# Fitting an antibody to an acidic face of a Vibrio N-acetyltransferase

A surface rich in aspartate and glutamate is awkward to bind. Covering its carboxylates strips away their water, so a binder must offer charges or hydrogen bonds in return, while also fitting the greasy patches between them. This site on a Vibrio N-acetyltransferase poses that problem to an antibody Fv.

The target: MSKTEAENRLTWGEIVNQRIDIRMSCSEDAYDIWQLMCEHADYEGHTLVVSGQLQTLQNQTYPAAIWVVEIDGSIVGYMSLIKQFSTWDMNHYLYLDCLYLRLEVRGKGLGKAMLMKASEFAQERSLSEIQWQTPTSNTNAIGFYHRLGAIDKEKQRFFWNHNEFN

The starting antibody: VH: EVQLVESGGGLVKPGGSLRLSCAASGFSISYYDMHWVRQAPGKGLEWVSSILRVSKYVYYADSVKGRFTISRDNSGNSLFLQMNSLRVEDTAVYYCARLGGGSYLSGSPNNFVNWGQGTLVTVSS VL: QSVLTQTPSASGTPGQRVTISCSGSRSNIGHSYVYWFQQFPGAAPQLLIYRNSNRASGVPARFSGSKSDTSASLAISGLRSEDEAHYYCAAPDANILGWVFGGGTKVTVL

Computed backbone of the complex, before any changes:
Amino acid sequence: MSKTEAENRLTWGEIVNQRIDIRMSCSEDAYDIWQLMCEHADYEGHTLVVSGQLQTLQNQTYPAAIWVVEIDGSIVGYMSLIKQFSTWDMNHYLYLDCLYLRLEVRGKGLGKAMLMKASEFAQERSLSEIQWQTPTSNTNAIGFYHRLGAIDKEKQRFFWNHNEFN
Amino acid sequence: EVQLVESGGGLVKPGGSLRLSCAASGFSISYYDMHWVRQAPGKGLEWVSSILRVSKYVYYADSVKGRFTISRDNSGNSLFLQMNSLRVEDTAVYYCARLGGGSYLSGSPNNFVNWGQGTLVTVSS
Amino acid sequence: QSVLTQTPSASGTPGQRVTISCSGSRSNIGHSYVYWFQQFPGAAPQLLIYRNSNRASGVPARFSGSKSDTSASLAISGLRSEDEAHYYCAAPDANILGWVFGGGTKVTVL
């Protein structure tokens, strides 16, 4: 933890004179994370309507690790990491459920820095693989992930409200 | 230089309406949550309403729900408060504010926490 | 009536230390960052302390903020006549989905 905390401090050449922290969230970040979640959902065409989200974030009672990007005291991004199990591999992998940066901080290498923190988090937990999804329309993000060396696989994701039709 | 300038206050009878405006300069409100905070004469600060950076998320103090409507015009860089069914207890100086939780683009937190000068609303018969 | 409870007044002579308390709950101070604002008579509030303990730009080092559990504290060491003002604590609140303020503390320099 102490080595990881020291390594969480990153300085980017394009963000001169700013203190940047990519770190695990604490309960006091809950309000900022919730606002970023609202922005992230809106960016993807959704509205968050679930009551109690802020209380859940404050109490940290969710089964995920949420990391934040802090620049000069402002929380400008978050990512959500979930330990998942692969039946075929009989082993765990890290699932990156959410990754969001405010538009004004994109294109400055912070997305790569966040993924490097996710890699460190996975390594600390003996997880050798990280998986995530992005909409097929997000060609800029897909290009970025390919340049990072990630391999994409096409699949259909199904949503079935089985109680309504069965 | 960051400025928030409120206008639209005045004297109004109970049950009446007023629309407050807040003109922002020196920054774009489109990157920030924006707030109305009021202060009755001789009293403390009371939060009235917030509109998040994503403008469809709006929140109100219980004392004003159903009577007040917050909105903003990002292209006109302005925040608004429509106040209907005004009551004597709504008498206060109304401040437009940018509080914590906004964009990072300054090297100082002072550049993302700001208050306007306030506009007085008096509700009396 | 304020959601956060502040001591209504505090006083000291120049050079003394004055401490202002702010009491809240789990839904606000317990799990949210605390902010402090200074307000001079006839003026708008100004940011003094953000995120519990960080001084805003231009705020002298004699101002310090701290937080423990559901309470926050503002201390003014080396009190000066220009510190005579009202001081307000504030924080986001998870139940109301907005901000809450203390009732204010009037600091008097004797």

All structures and binding effects here are predicted by computer, and none has been measured. Each candidate makes one swap in the parent, the best design so far. Residues are numbered sequentially along each chain, without an antibody numbering scheme.

## 1. Heavy D33R

Heavy D33, in CDR-H1, hydrogen-bonds to target Q35. Arginine here brings a large predicted loss, so the parent stays. The candidate cannot be placed reliably on the target. A positive charge might seem suited to an acidic surface, but this long side chain probably lacks room.

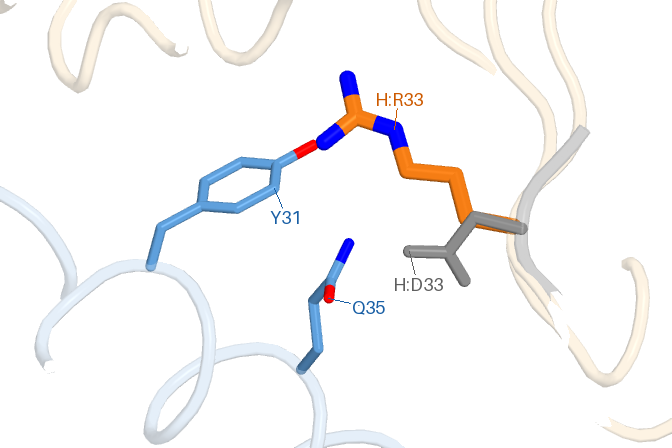
Heavy D33R overlaid on the parent's pose near target Y31 and Q35, with the old side chain gray, the new one orange and target residues blue. The close-ups each come from a single predicted structure, whose polar contacts are dashed; the description keeps to bonds found in a majority of the models.

## 2. Light S27H

Light S27, in CDR-L1, hydrogen-bonds to target Q58 through its backbone. With histidine, predicted binding is essentially unchanged, and the swap is dropped. The new residue only brushes Q58, and contacts from heavy G102 to target R102 and light L97 to target W34 disappear, apparently at little cost.

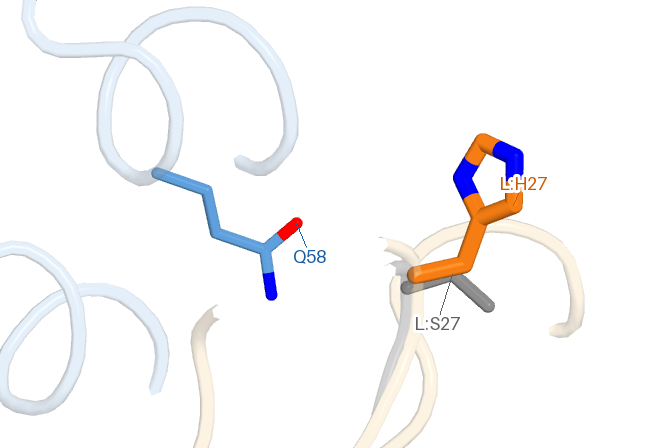
Light S27H beside target Q58.

## 3. Heavy G101S

Heavy G101, in CDR-H3, grazes target D32, Q35 and R102. The serine version is expected to be a stronger binder and becomes the parent. Serine makes only faint contact with D32, so contacts do not explain the gain. It may steady the loop, being less flexible than glycine.

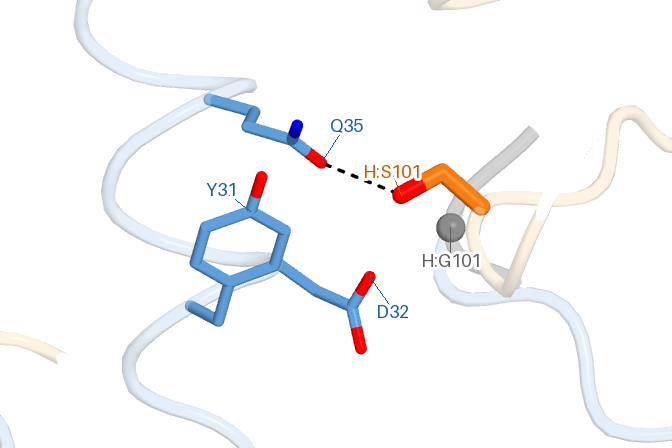
Heavy G101S with target Y31, D32 and Q35.

## 4. Heavy S30E

Heavy S30, in CDR-H1, has no lasting contact with the target. Glutamate leaves predicted binding about level, and serine stays. The new side chain finds no partner either, which probably makes its charge tolerable, although heavy S103 loses a hydrogen bond to target E104.

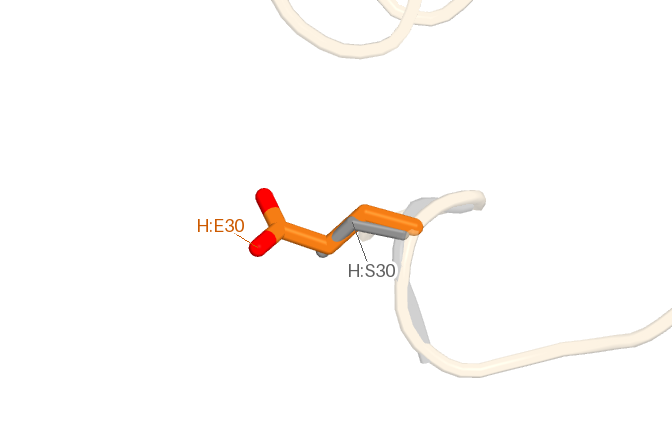
Heavy S30E, with no target residue near enough to draw.

## 5. Heavy L52N

Heavy L52, in CDR-H2, rests against target W34 and Q35. The asparagine candidate is expected to be a far weaker binder and is discarded. No dependable bound arrangement emerges. Leucine offers a nonpolar surface to the tryptophan, and a shorter, polar amide is probably a poor substitute.

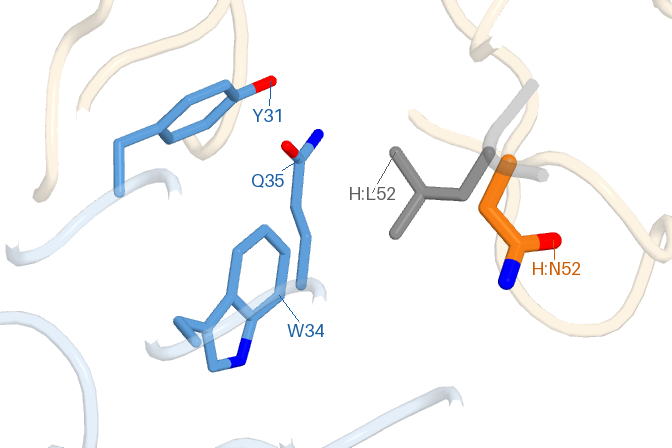
Heavy L52N overlaid on the parent's pose, with target Y31, W34 and Q35.

## 6. Heavy V54M

Heavy V54, also in CDR-H2, lies against target E39 and D42. Methionine produces a predicted loss, so valine remains. Both contacts survive, but heavy L52 leaves target W34 and heavy Y57 loses its hydrogen bond to the target L48 backbone. The longer side chain may nudge its neighbors out of place.

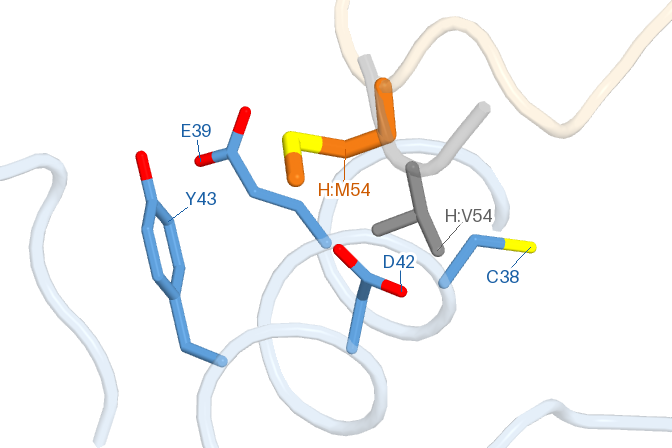
Heavy V54M among target C38, E39, D42 and Y43.

## 7. Light N52R

Light N52, in CDR-L2, hydrogen-bonds to target E28. Arginine makes no appreciable difference to predicted binding and is not kept. It forms a salt bridge with E28, while light L97 loses contact with target L54. Since light K67 already pairs with E28 in the starting design, a second positive charge may add little.

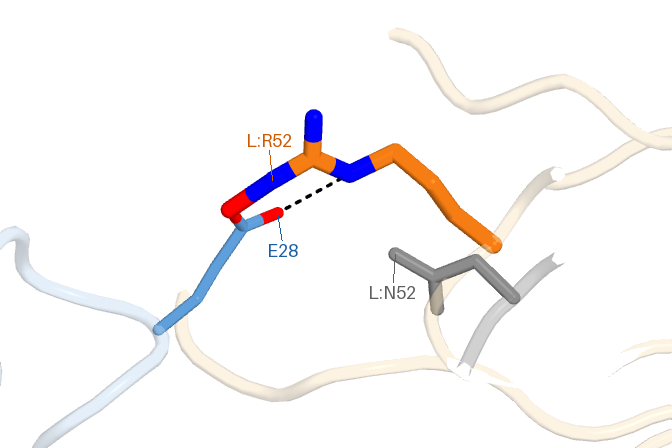
Light N52R next to target E28.

## 8. Heavy Y57M

Heavy Y57, in CDR-H2, sits against target C38 and T47 and hydrogen-bonds to the L48 backbone. With methionine, the antibody is expected to be a weaker binder, so tyrosine stays. Methionine merely skims target W34 and C38. It has neither ring nor hydroxyl, and either absence could explain the result.

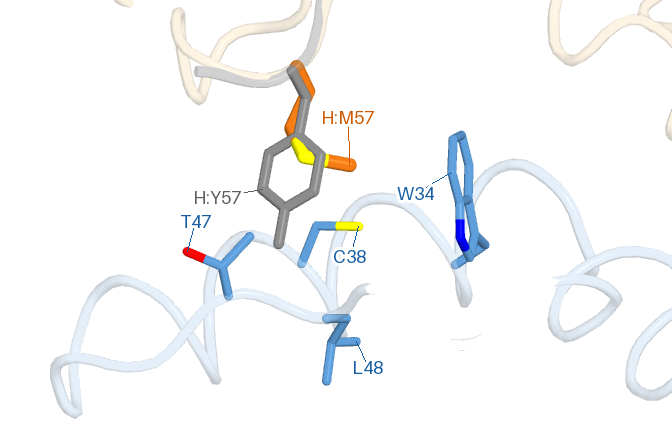
Heavy Y57M with target W34, C38, T47 and L48.

## 9. Light Y33S

Light Y33, in CDR-L1, leans on target E28 and hydrogen-bonds to D29. Serine gives a predicted loss and is set aside. It hardly reaches E28, and the D29 bond is gone. Contacts from light S32 to target Q58, light R51 to target E70 and light A94 to target Q55 also lapse. The tyrosine likely both delivers a hydroxyl to the acid and helps seat the light chain.

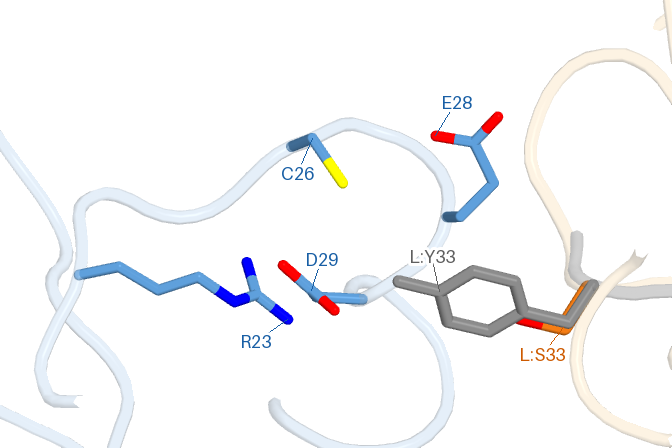
Light Y33S near target R23, C26, E28 and D29.

## 10. Light G30A

Light G30, in CDR-L1, makes no consistent target contact. Adding a methyl group yields a predicted gain, and this candidate becomes the parent. Alanine just grazes target S27, while light H31 gives up a hydrogen bond to the target Q58 backbone. These contacts do not account for the gain, though a stiffer loop might.

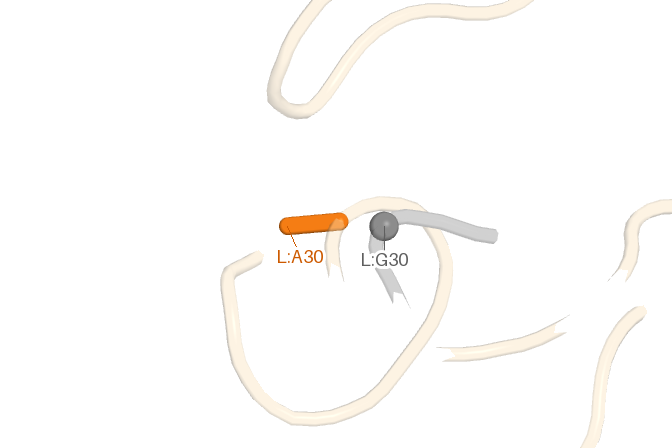
Light G30A, with no target residue within drawing range.

## 11. Heavy D33A

Heavy D33 still hydrogen-bonds to target Q35. The alanine candidate is expected to be a stronger binder and takes over as parent. Alanine scarcely meets Q35, but heavy L52 now settles against that residue, and light W99 gains packing and a hydrogen bond with target Y31. Taken with the arginine result, this suggests that a small, uncharged residue lets its neighbors close in.

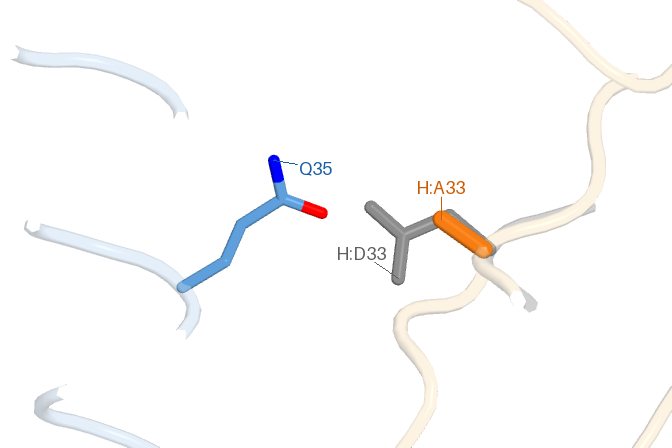
Heavy D33A beside target Q35.

## 12. Heavy Y57F

Heavy Y57 contacts target C38 and T47 and hydrogen-bonds to the L48 backbone. Phenylalanine, which lacks only the hydroxyl, causes a large predicted loss and is dropped. The antibody shifts, leaving the ring in faint contact with target C38 and D42. Heavy K56 loses its hold on target T47, and heavy F112 leaves target G73. Both replacements at this position lack the L48 bond, which points to the hydroxyl as an anchor.

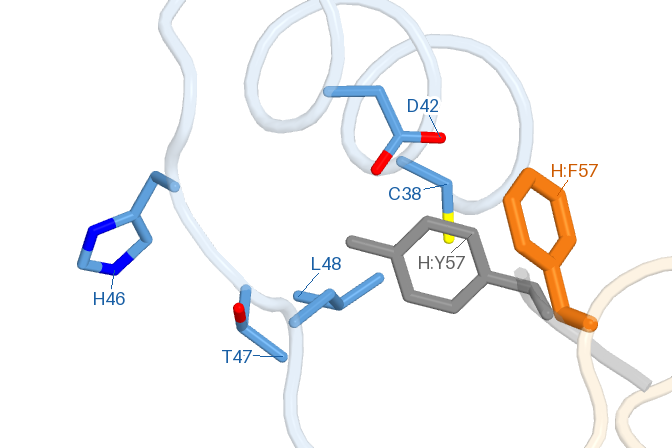
Heavy Y57F with target C38, D42, H46, T47 and L48.

## 13. Heavy S101E

In the current parent, heavy S101 lightly touches target S74. The glutamate version is expected to be a much weaker binder, so serine stays. No trustworthy placement is found for it. A spot that accommodates glycine or serine may be too tight for glutamate, and nearby target D32 could repel it.

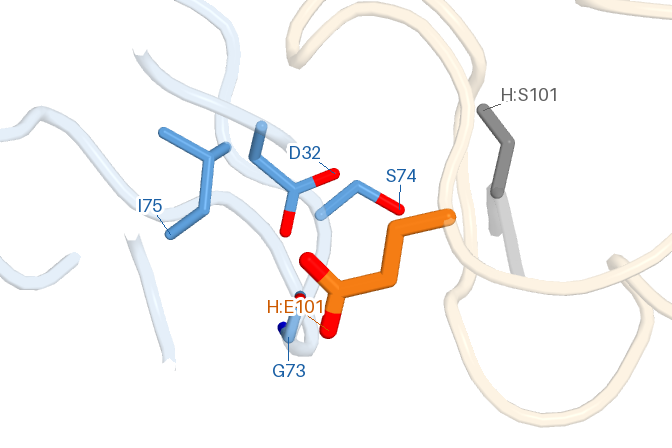
Heavy S101E overlaid on the parent's pose, with target D32, G73, S74 and I75.

## 14. Light S27Q

Light S27 retains its backbone hydrogen bond to target Q58. Predicted binding holds steady with glutamine, and the parent is unchanged. The same bond forms, as a backbone contact often can after a swap. Together with the histidine result, this suggests the side chain matters little.

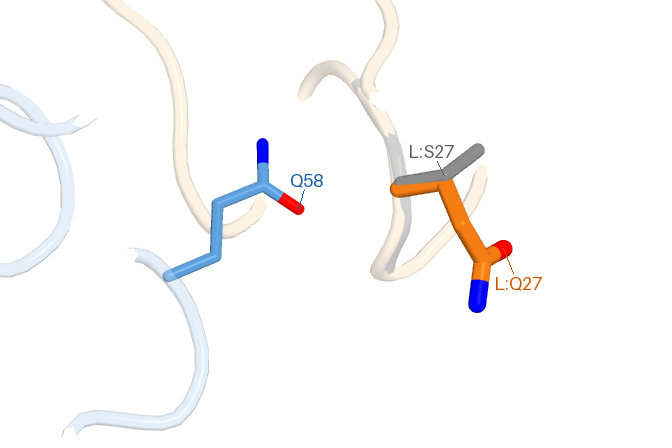
Light S27Q beside target Q58.

## 15. Heavy R53N

Heavy R53, in CDR-H2, lies along target E39 and R102 and forms a salt bridge with E104. Asparagine relieves the closeness of two positive charges, yet the result is a predicted loss, and arginine stays. The amide hydrogen-bonds to E39, and heavy Y104 gains contact with target R102, but the salt bridge is gone. Arginine's reach and charge apparently outweigh the repulsion.

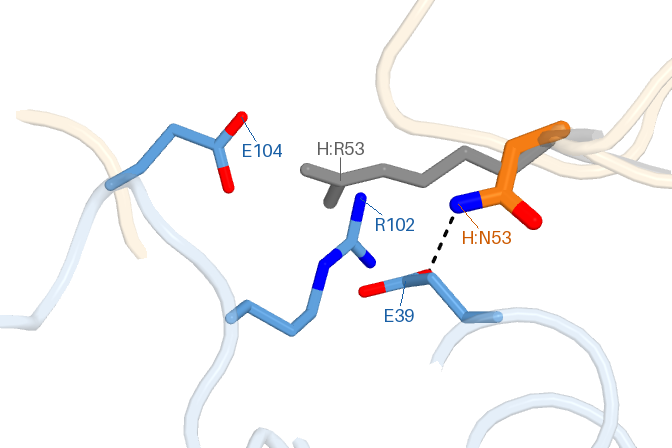
Heavy R53N with target E39, R102 and E104.

## What this target wants

The best design carries heavy G101S, light G30A and heavy D33A. It is expected to be a far stronger binder than the start, and its interface is modelled with confidence.

Its sequence: VH: EVQLVESGGGLVKPGGSLRLSCAASGFSISYYAMHWVRQAPGKGLEWVSSILRVSKYVYYADSVKGRFTISRDNSGNSLFLQMNSLRVEDTAVYYCARLGSGSYLSGSPNNFVNWGQGTLVTVSS VL: QSVLTQTPSASGTPGQRVTISCSGSRSNIAHSYVYWFQQFPGAAPQLLIYRNSNRASGVPARFSGSKSDTSASLAISGLRSEDEAHYYCAAPDANILGWVFGGGTKVTVL

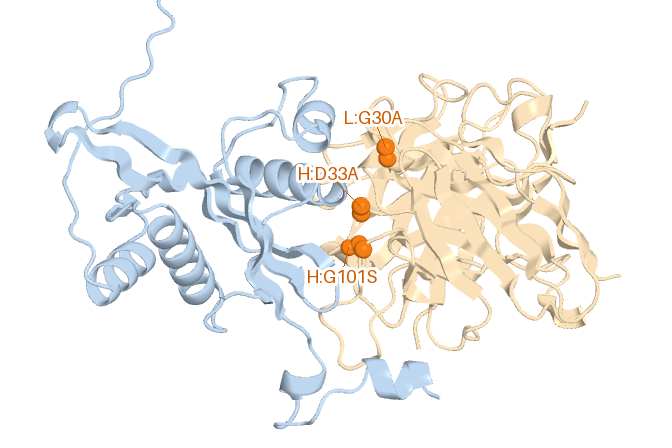
The final complex, with the target pale blue, the binder pale orange and side chains that differ from the start as orange spheres.

The predictions favor a closely fitted CDR-H2: nonpolar leucine at heavy 52 against target W34, compact valine at heavy 54, arginine at heavy 53 for target E104, and tyrosine at heavy 57 to reach the target L48 backbone. They also favor tyrosine at light 33, spanning target E28 and D29.

Other modelled contacts were never tested by a swap. Heavy K56, light R51 and light K67 pair with target D42, E70 and E28, respectively. Heavy Y104 covers target I71, V76 and V105, while light L97 meets target W34 and L54.

Elsewhere the predictions favor small, uncharged side chains: alanine at heavy 33 and light 30, and serine at heavy 101. Light 27, light 52 and heavy 30 tolerate the swaps tried, without benefit. The things to avoid are long, charged residues at heavy 33 or 101, a polar replacement at heavy 52, extra length at heavy 54, and trimming heavy R53, heavy Y57 or light Y33. Acidic as this site is, neither added arginine improves predicted binding, and fit appears to matter more than extra charge.